Nanobody design against a Lentibacillus YjcQ family protein

The target is a YjcQ family protein from Lentibacillus, possibly a single domain of it: MGFSRRKLRYSIIKEFDKGERPTHETFGVNQEDYVKFLRELQDDGYITGITFTKTSLLGRPRPTPLGEKYVDENSPLARSYRTAKELRDWIRL

The starting nanobody, numbered sequentially along the chain like the target: EVQLVESGGGVVQPGGSLRLSCVASRIISNGYVMAWYRQTPGNQRDWLATIHSDGSTNYADSVKGRFTVSRDNAKNTVYLQMNSLRPEDTALYYCRDPDNDYWGQGTLVTVSS

Computed backbone of the complex, before any changes:
Amino acid sequence: MGFSRRKLRYSIIKEFDKGERPTHETFGVNQEDYVKFLRELQDDGYITGITFTKTSLLGRPRPTPLGEKYVDENSPLARSYRTAKELRDWIRL
Amino acid sequence: EVQLVESGGGVVQPGGSLRLSCVASRIISNGYVMAWYRQTPGNQRDWLATIHSDGSTNYADSVKGRFTVSRDNAKNTVYLQMNSLRPEDTALYYCRDPDNDYWGQGTLVTVSS
């Protein structure tokens, strides 16, 4: 709940750009918030490739050109962490 | 902290046009993102459109070609031009700052037959 939406956006797009398939646990957020945030990212045009069903997320998420630009412009936001715990702490502050 | 104030709602006939405004209470740098949503009674807020800092836009399929979002950075204002309005566009319209999750109070649009 107390997370930076900009930092979470950066982190999710970065993971998808690497071809990773993170979960809500990767970022230390609850599942409902994570799914809602993914929908917002796709609506806003940062990512594509997700089909949202009642029970699951289908497809292969990936950045759009806008998402890639966002990561490039915001790369200083993510330099301070090396572990999953540090990432989760960074997103929350 | 930013306060968002929507205006420009009203009553219009089907096929008509309206232009909504969303004014931010403080000067926002060229790097902000703004979105429009709408809500009908008993339903969740539906995303309509997003405008990014570089001027790029994304639209929901239901409004593509009829609605246009634009921005005047000097006035800290985002606009939603709504054309070819239909009765199903009747809703409370909100602007949102997605970075900080701030919402305006909403402005009512009624499209009456």
């Amino acid at each position: 709940m107390g997370f930076s939406r900009r930092k979470l956006r950066y982190s999710i797009i970065k993971e998808f750009d690497k071809g990773e398939r993170p979960t809500h646990e990767t970022f230390g957020v609850n599942q409902e918030d994570y799914v809602k945030f993914l929908r917002e990212l796709q609506d806003d045009g940062y990512i594509t490739g997700i089909t949202f069903t009642k029970t699951s997320l289908l497809g292969r998420p990936r950045p759009t050109p806008l998402g890639e630009k966002y990561v490039d412009e915001n790369s200083p936001l993510a330099r301070s962490y090396r572990t999953a715990k540090e990432l989760r702490d960074w997103i929350r502050l | 902290e930013v306060q968002l104030v929507e205006s420009g709602g009203g009553v219009v006939q089907p096929g008509g046009s309206l232009r909504l405004s969303c004014v931010a209470s403080r000067i926002i740098s060229n790097g902000y993102v703004m979105a429009w949503y709408r809500q009908t009674p008993g339903n969740q807020r539906d995303w309509l459109a997003t405008i990014h800092s570089d001027g790029s836009t994304n639209y929901a399929d239901s409004v593509k070609g009829r609605f246009t979002v634009s921005r005047d950075n000097a006035k800290n204002t985002v606009y939603l031009q709504m054309n070819s309005l239909r009765p199903e566009d009747t809703a409370l319209y909100y602007c949102r700052d997605p970075d900080n999750d701030y919402w305006g109070q909403g402005t009512l649009v009624t499209v009456s037959s």

All structures and binding outcomes described here are computed predictions, not measurements.

Trial 1. When introduced into the starting binder, N58→T/P98→K is predicted to improve binding. In CDR2, N58 hydrogen-bonds to the backbone of target D43; threonine bonds to the backbone of target D44 instead and packs against that residue. In CDR3, lysine keeps the proline's backbone hydrogen bond to target R5 and adds packing and a salt bridge with D44. A positive charge beside this acidic residue is a plausible source of the gain, though neither mutation is tested alone. Both enter the working design.

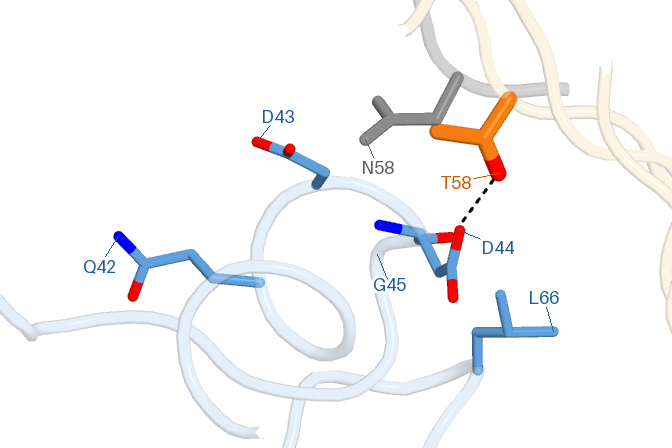
N58→T near target D43, D44 and G45, with the old side chain in gray, the new one in orange and target residues in blue. These views use one predicted model apiece and draw its polar contacts as dashes; the description keeps to bonds found in a majority of the models.

Trial 2. Calculations indicate that Y32→F/D101→S strongly disfavors complex formation. Y32 in CDR1 rests against target R6, and D101 in CDR3 against target R5. The variant loses a hydroxyl at one site and a negative charge at the other, and cannot be placed reliably on the target. Removing an acid near arginines may be the cost, but the two effects are not separated.

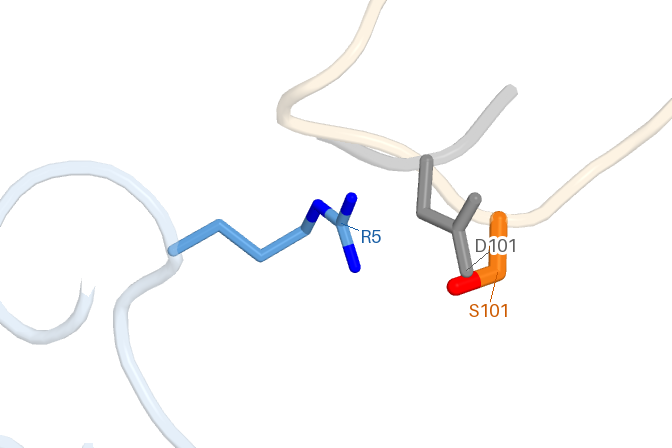
D101→S beside target R5, with the variant laid onto the earlier design's pose.

Trial 3. Benchmarked against the working design, T50→V/D101→G ranks far lower for predicted binding. T50 in CDR2 packs against target D44 and hydrogen-bonds to it. Valine has a similar shape but no hydroxyl, while glycine removes the side chain that lies against target R5. No dependable binding pose emerges, and either loss could be responsible.

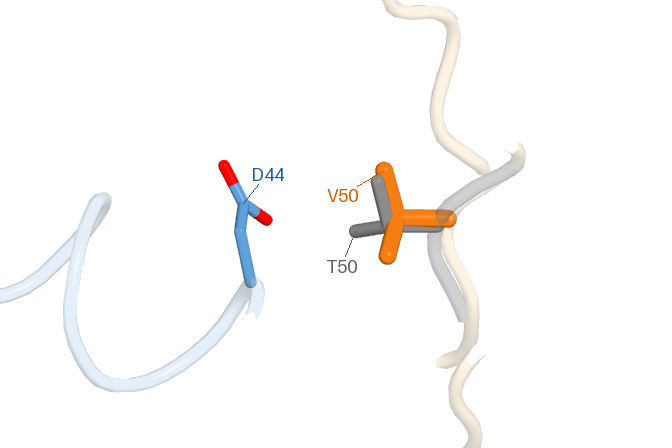
T50→V beside target D44.

Trial 4. For Y32→N/N100→Y, predicted binding stays about level. Asparagine at 32 trades the ring's packing on target R6 for a hydrogen bond to it, and CDR3 position 100 only grazes target R5 with either side chain. An aromatic ring at 32 therefore seems dispensable. The working design is unchanged.

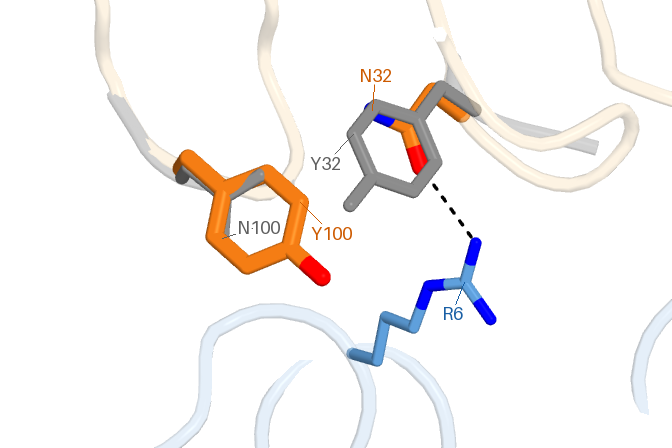
Y32→N/N100→Y, shown with target R6.

Trial 5. As modelled, V33→Y/H52→F is a large loss for binding. H52 in CDR2 packs among target D44, Y46 and L66, and hydrogen-bonds to Y46 and the D44 backbone. Phenylalanine offers a ring without those polar atoms. In CDR1, tyrosine adds bulk where V33 just brushes target R9 and Y46. The variant has no credible pose, perhaps through lost hydrogen bonds, crowding or both.

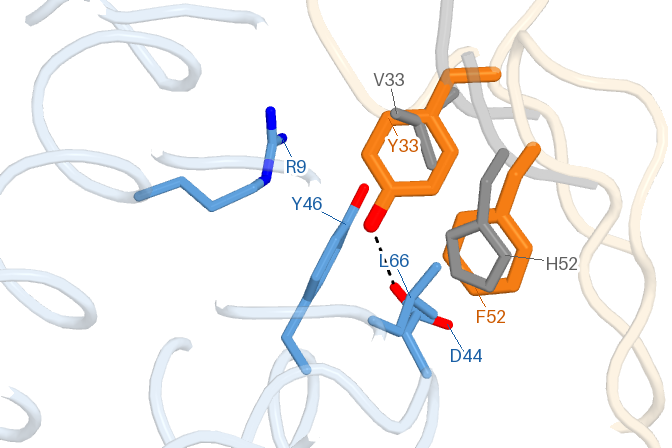
V33→Y/H52→F among target R9, D44, Y46 and L66.

Trial 6. In this binder, S53→V/D99→N is expected to impair binding severely. CDR2 position 53 makes only glancing contact with target Y70 before and after. D99 in CDR3 forms salt bridges with target R6 and R9; asparagine still packs on R6 and hydrogen-bonds to R9, but carries no charge. The lost charge pairing is the likelier cause, although the valine may contribute.

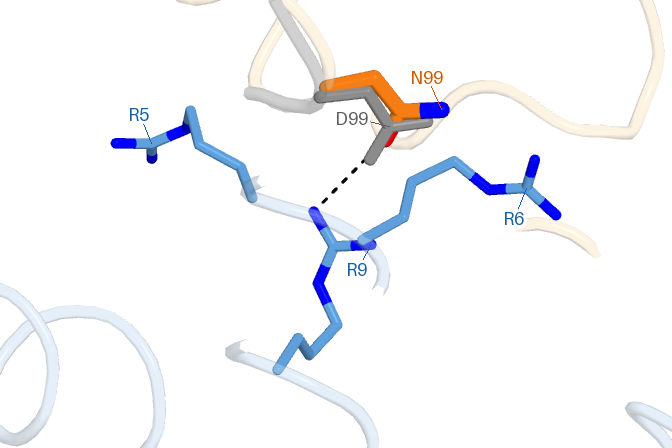
D99→N facing target R5, R6 and R9.

Trial 7. The calculations indicate that S56→T favors complex formation. S56 in CDR2 scarcely reaches target L66, whereas threonine packs against it, so the added methyl group probably supplies useful hydrophobic contact. Elsewhere, binder T58 shifts its hydrogen bond from the backbone of target D44 to that of D43, and binder K98 comes close to the like charge of target R5. T56 joins the working design.

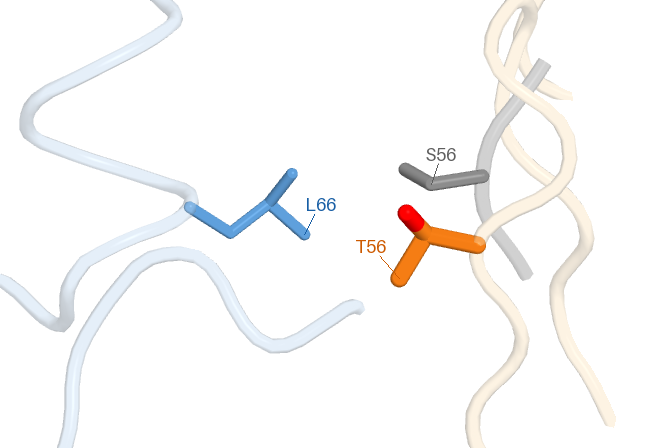
S56→T next to target L66.

Trial 8. Compared with the working design, T57→I ranks lower for predicted binding. Neither side chain at this CDR2 position makes lasting contact with the target. Binder T58 returns its hydrogen bond to the backbone of target D44, binder V33 packs on target R9, and binder K98 moves away from target R5. These shifts do not clearly explain the loss, which may be an indirect effect on the loop.

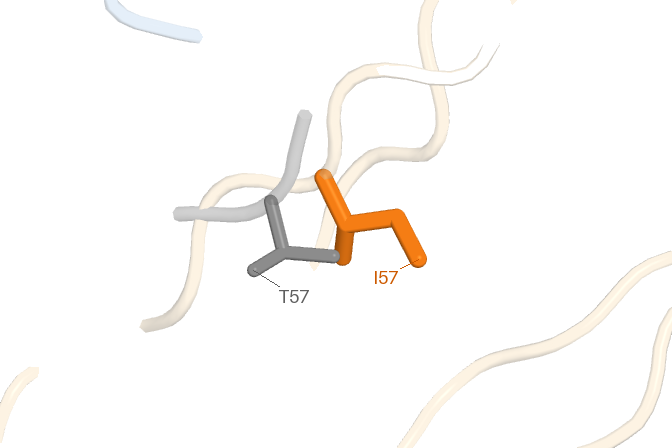
T57→I, with no target residue close enough to be drawn.

Trial 9. With D101→F, predicted binding moves sharply downward. A large hydrophobic ring replaces the small acid lying against target R5, and the model no longer settles on a pose. This single mutation shows that position 101 is sensitive in its own right. The serine and glycine variants also fare badly, so the missing aspartate is a more consistent explanation than bulk alone.

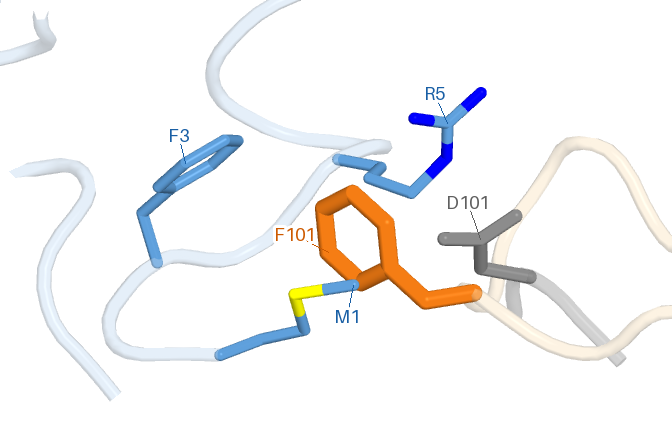
D101→F near target M1, F3 and R5.

Trial 10. On the model's reading, T58→G/R96→E is a major loss for binding. T58 packs on target D44 and bonds to the D43 backbone, while R96 in CDR3 forms a salt bridge with target E40 despite lying near target R5. The variant adopts a different pose, with G58 skimming target D17 and E68 and E96 holding no stable contact. Repulsion from E40 could help dislodge the original arrangement, as could the loss of the threonine.

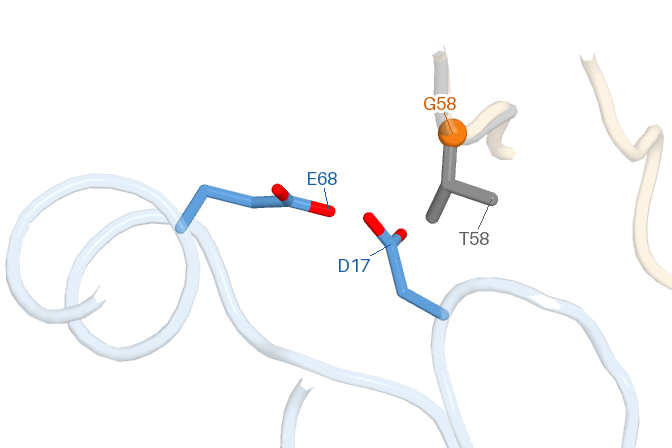
T58→G with target D17 and E68, the old binder laid onto the new pose.

Trial 11. Introducing D54→W/D99→Y is predicted to impair binding greatly. In the working design, D54 in CDR2 forms a salt bridge with target K69, and D99 packs on target R6 and pairs with R9. Both acids become bulky, uncharged aromatics, and no trustworthy pose is found. Lost charge pairing is a reasonable explanation, but the share belonging to D54 is unknown.

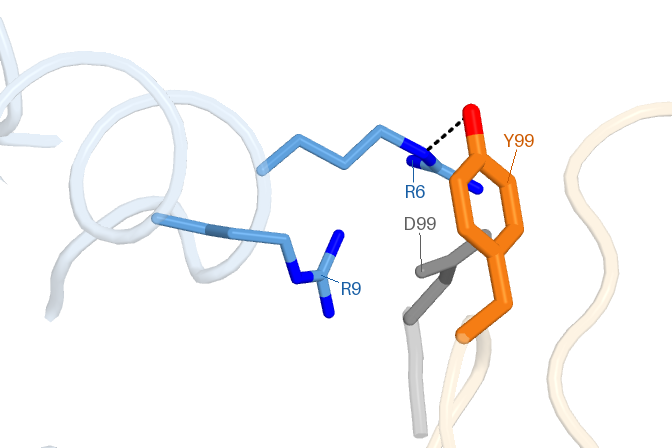
D99→Y beside target R6 and R9.

Trial 12. By calculation, N30→G/D101→K strongly disfavors the complex. CDR1 position 30 has no persistent target contact in either form. Lysine at 101 retains only a slight touch on target R5, as might be expected of two positive side chains. Binder K98 also loses its packing on target E40 and gains a backbone hydrogen bond to R9. Together with the other variants at 101, this points to the lost aspartate, though an indirect effect of G30 remains possible.

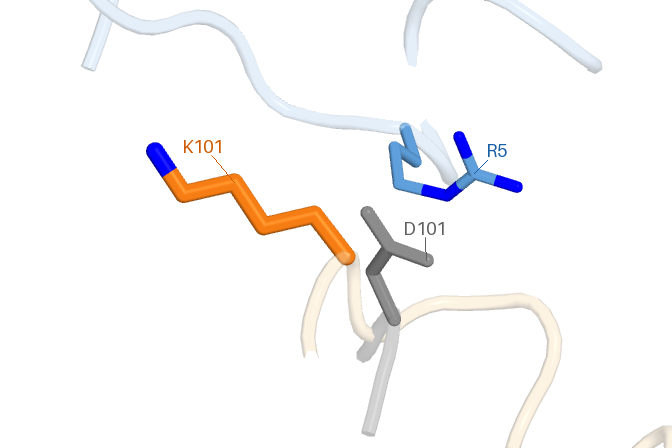
D101→K beside target R5.

Trial 13. Set against the working design, G31→L/Y32→E ranks higher for predicted binding. In the current complex, neither of these CDR1 positions holds a steady contact with the target. L31 still has none, but E32 forms a salt bridge with target R6. Another acid facing the arginine-rich helix is the most evident explanation, although the leucine could influence loop shape. Both mutations are carried forward.

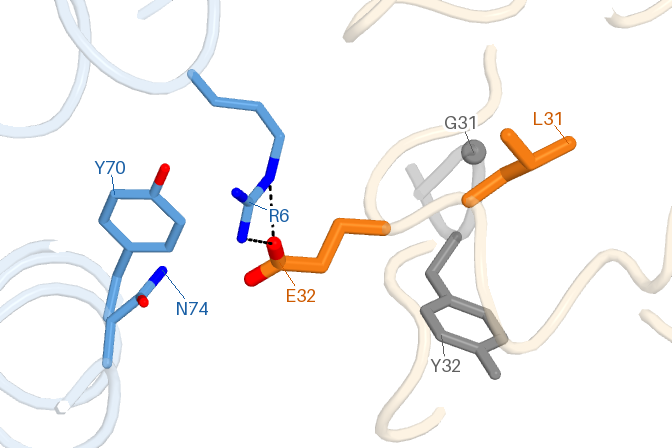
G31→L/Y32→E with target R6, Y70 and N74.

Trial 14. For R96→K, the direction of predicted binding is downward. Lysine keeps the salt bridge with target E40 and stays near the positive charge of target R5, so the contacts do not account for the difference. Arginine's longer reach and flat guanidinium group may fit better, and R96 stays.

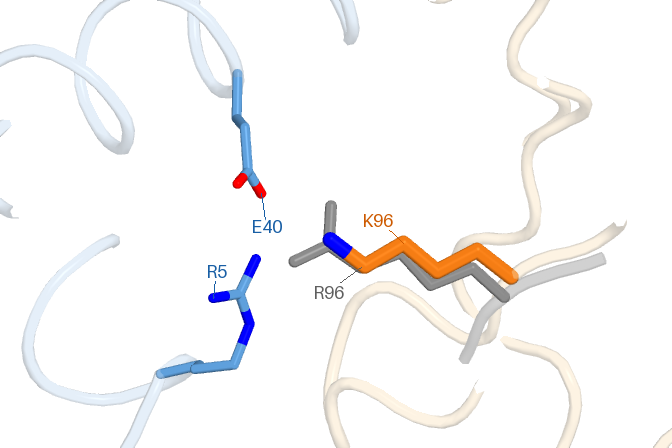
R96→K with target R5 and E40.

Trial 15. As computed, V33→I/D99→A is a heavy loss for binding. Isoleucine turns the valine's light touches into packing against target R9 and Y46. Alanine, however, gives up the salt bridges to target R6 and R9 and hardly reaches either. Any benefit from the extra packing appears too small to offset the missing acid.

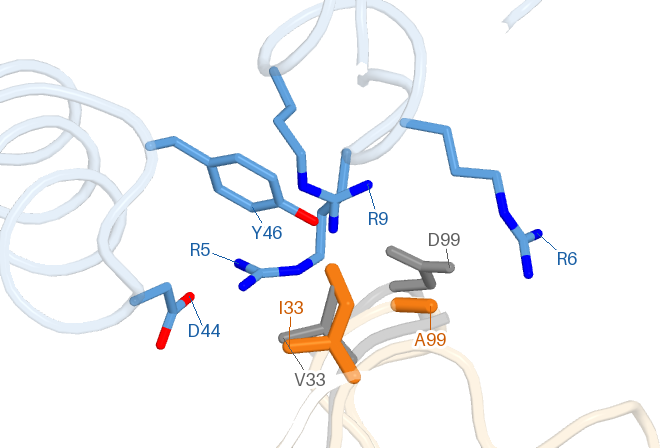
V33→I/D99→A among target R5, R6, R9, D44 and Y46.

Trial 16. Placed in the working design, T50→Q/D101→S is expected to weaken binding drastically. Glutamine can hydrogen-bond, but is longer than the threonine that sits against target D44, and serine again removes the acid beside target R5. The binder's placement becomes uncertain. Both substitutions at 50 accompany a change at the sensitive position 101, so neither establishes how much T50 matters.

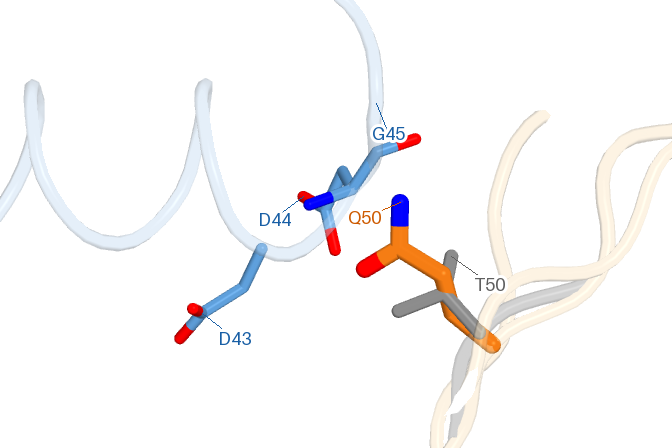
T50→Q near target D43, D44 and G45, with the variant laid onto the earlier design's pose.

Trial 17. Calculations show D99→G strongly disfavoring complex formation. Glycine loses the packing on target R6 and the salt bridges to R6 and R9, and binder H52 also loses its hydrogen bond to target Y46. Here position 99 is tested alone. Glycine may loosen the loop, but the feature it shares with asparagine, tyrosine and alanine is the absence of negative charge, which is probably what matters most.

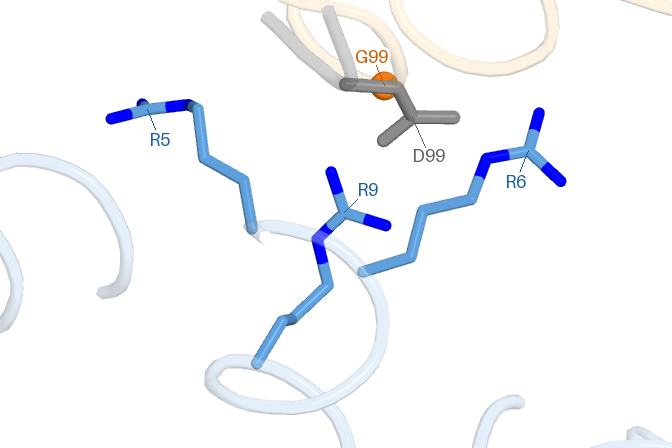
D99→G facing target R5, R6 and R9.

Trial 18. Relative to the working design, R96→P ranks far lower for predicted binding. Proline forfeits the salt bridge to target E40, and the changes spread. Binder E32 loses target R6 and approaches the like charge of target E73, while binder H52 loses its packing on target D44 and its bond to Y46. A new salt bridge from binder D99 to target R5 does not compensate. Proline's backbone constraint may reshape CDR3 and shift the whole interface.

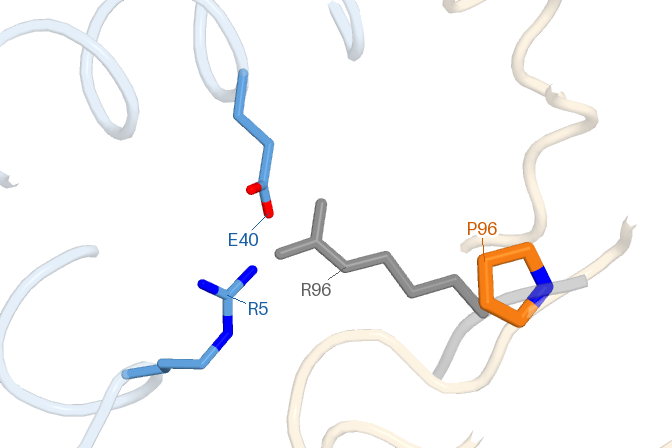
R96→P with target R5 and E40.

Trial 19. With T58→A/R96→A, predicted binding moves downward. A58 loses the hydrogen bond to the backbone of target D43 and only brushes that residue, while A96 has no sustained target contact. The decline is milder than with glutamate or proline at 96, suggesting that those variants suffer from more than the loss of the E40 salt bridge. The working design keeps T58 and R96.

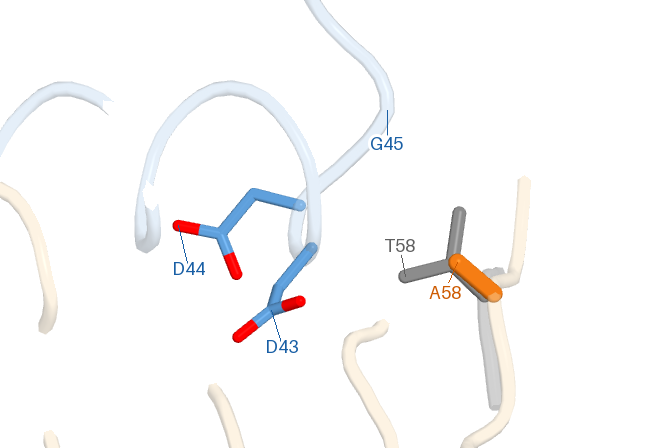
T58→A near target D43, D44 and G45.

The best design overall comes from trial 13 and carries G31→L/Y32→E/S56→T/N58→T/P98→K. Its interface is modelled with confidence, and its predicted binding is far better than that of the starting nanobody.

Final sequence: EVQLVESGGGVVQPGGSLRLSCVASRIISNLEVMAWYRQTPGNQRDWLATIHSDGTTTYADSVKGRFTVSRDNAKNTVYLQMNSLRPEDTALYYCRDKDNDYWGQGTLVTVSS

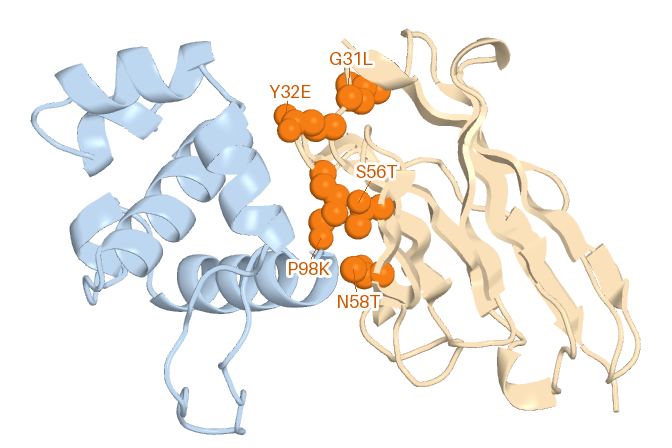
The whole final complex, with the target in pale blue, the binder in pale orange and side chains that differ from the start as orange spheres.

The predictions favor a binder that complements both the basic and the acidic parts of this site. The helical target residues R5, R6 and R9 are best met by acids: D99 pairing with R6 and R9, D101 lying against R5, and E32 reaching R6. Target E40 and D44 are best met by bases, with arginine preferred over lysine at binder 96 and K98 bridging to both acids.

Around these charges, the favored design uses compact polar side chains. Binder T50 hydrogen-bonds to target D44, T58 to the D43 backbone, and H52 to Y46 and the D44 backbone. Binder D54 pairs with target K69, and framework W47 packs on D43. The individual importance of these residues is not isolated, whereas threonine at 56, packing on target L66, improves predicted binding by itself.

The predictions argue most strongly against removing the acid at binder 99 or 101 and against proline at 96. They also disfavor isoleucine at 57, despite its lack of target contact, and every variant that puts a new aromatic at 33, 52 or 54, although each of those includes a second mutation.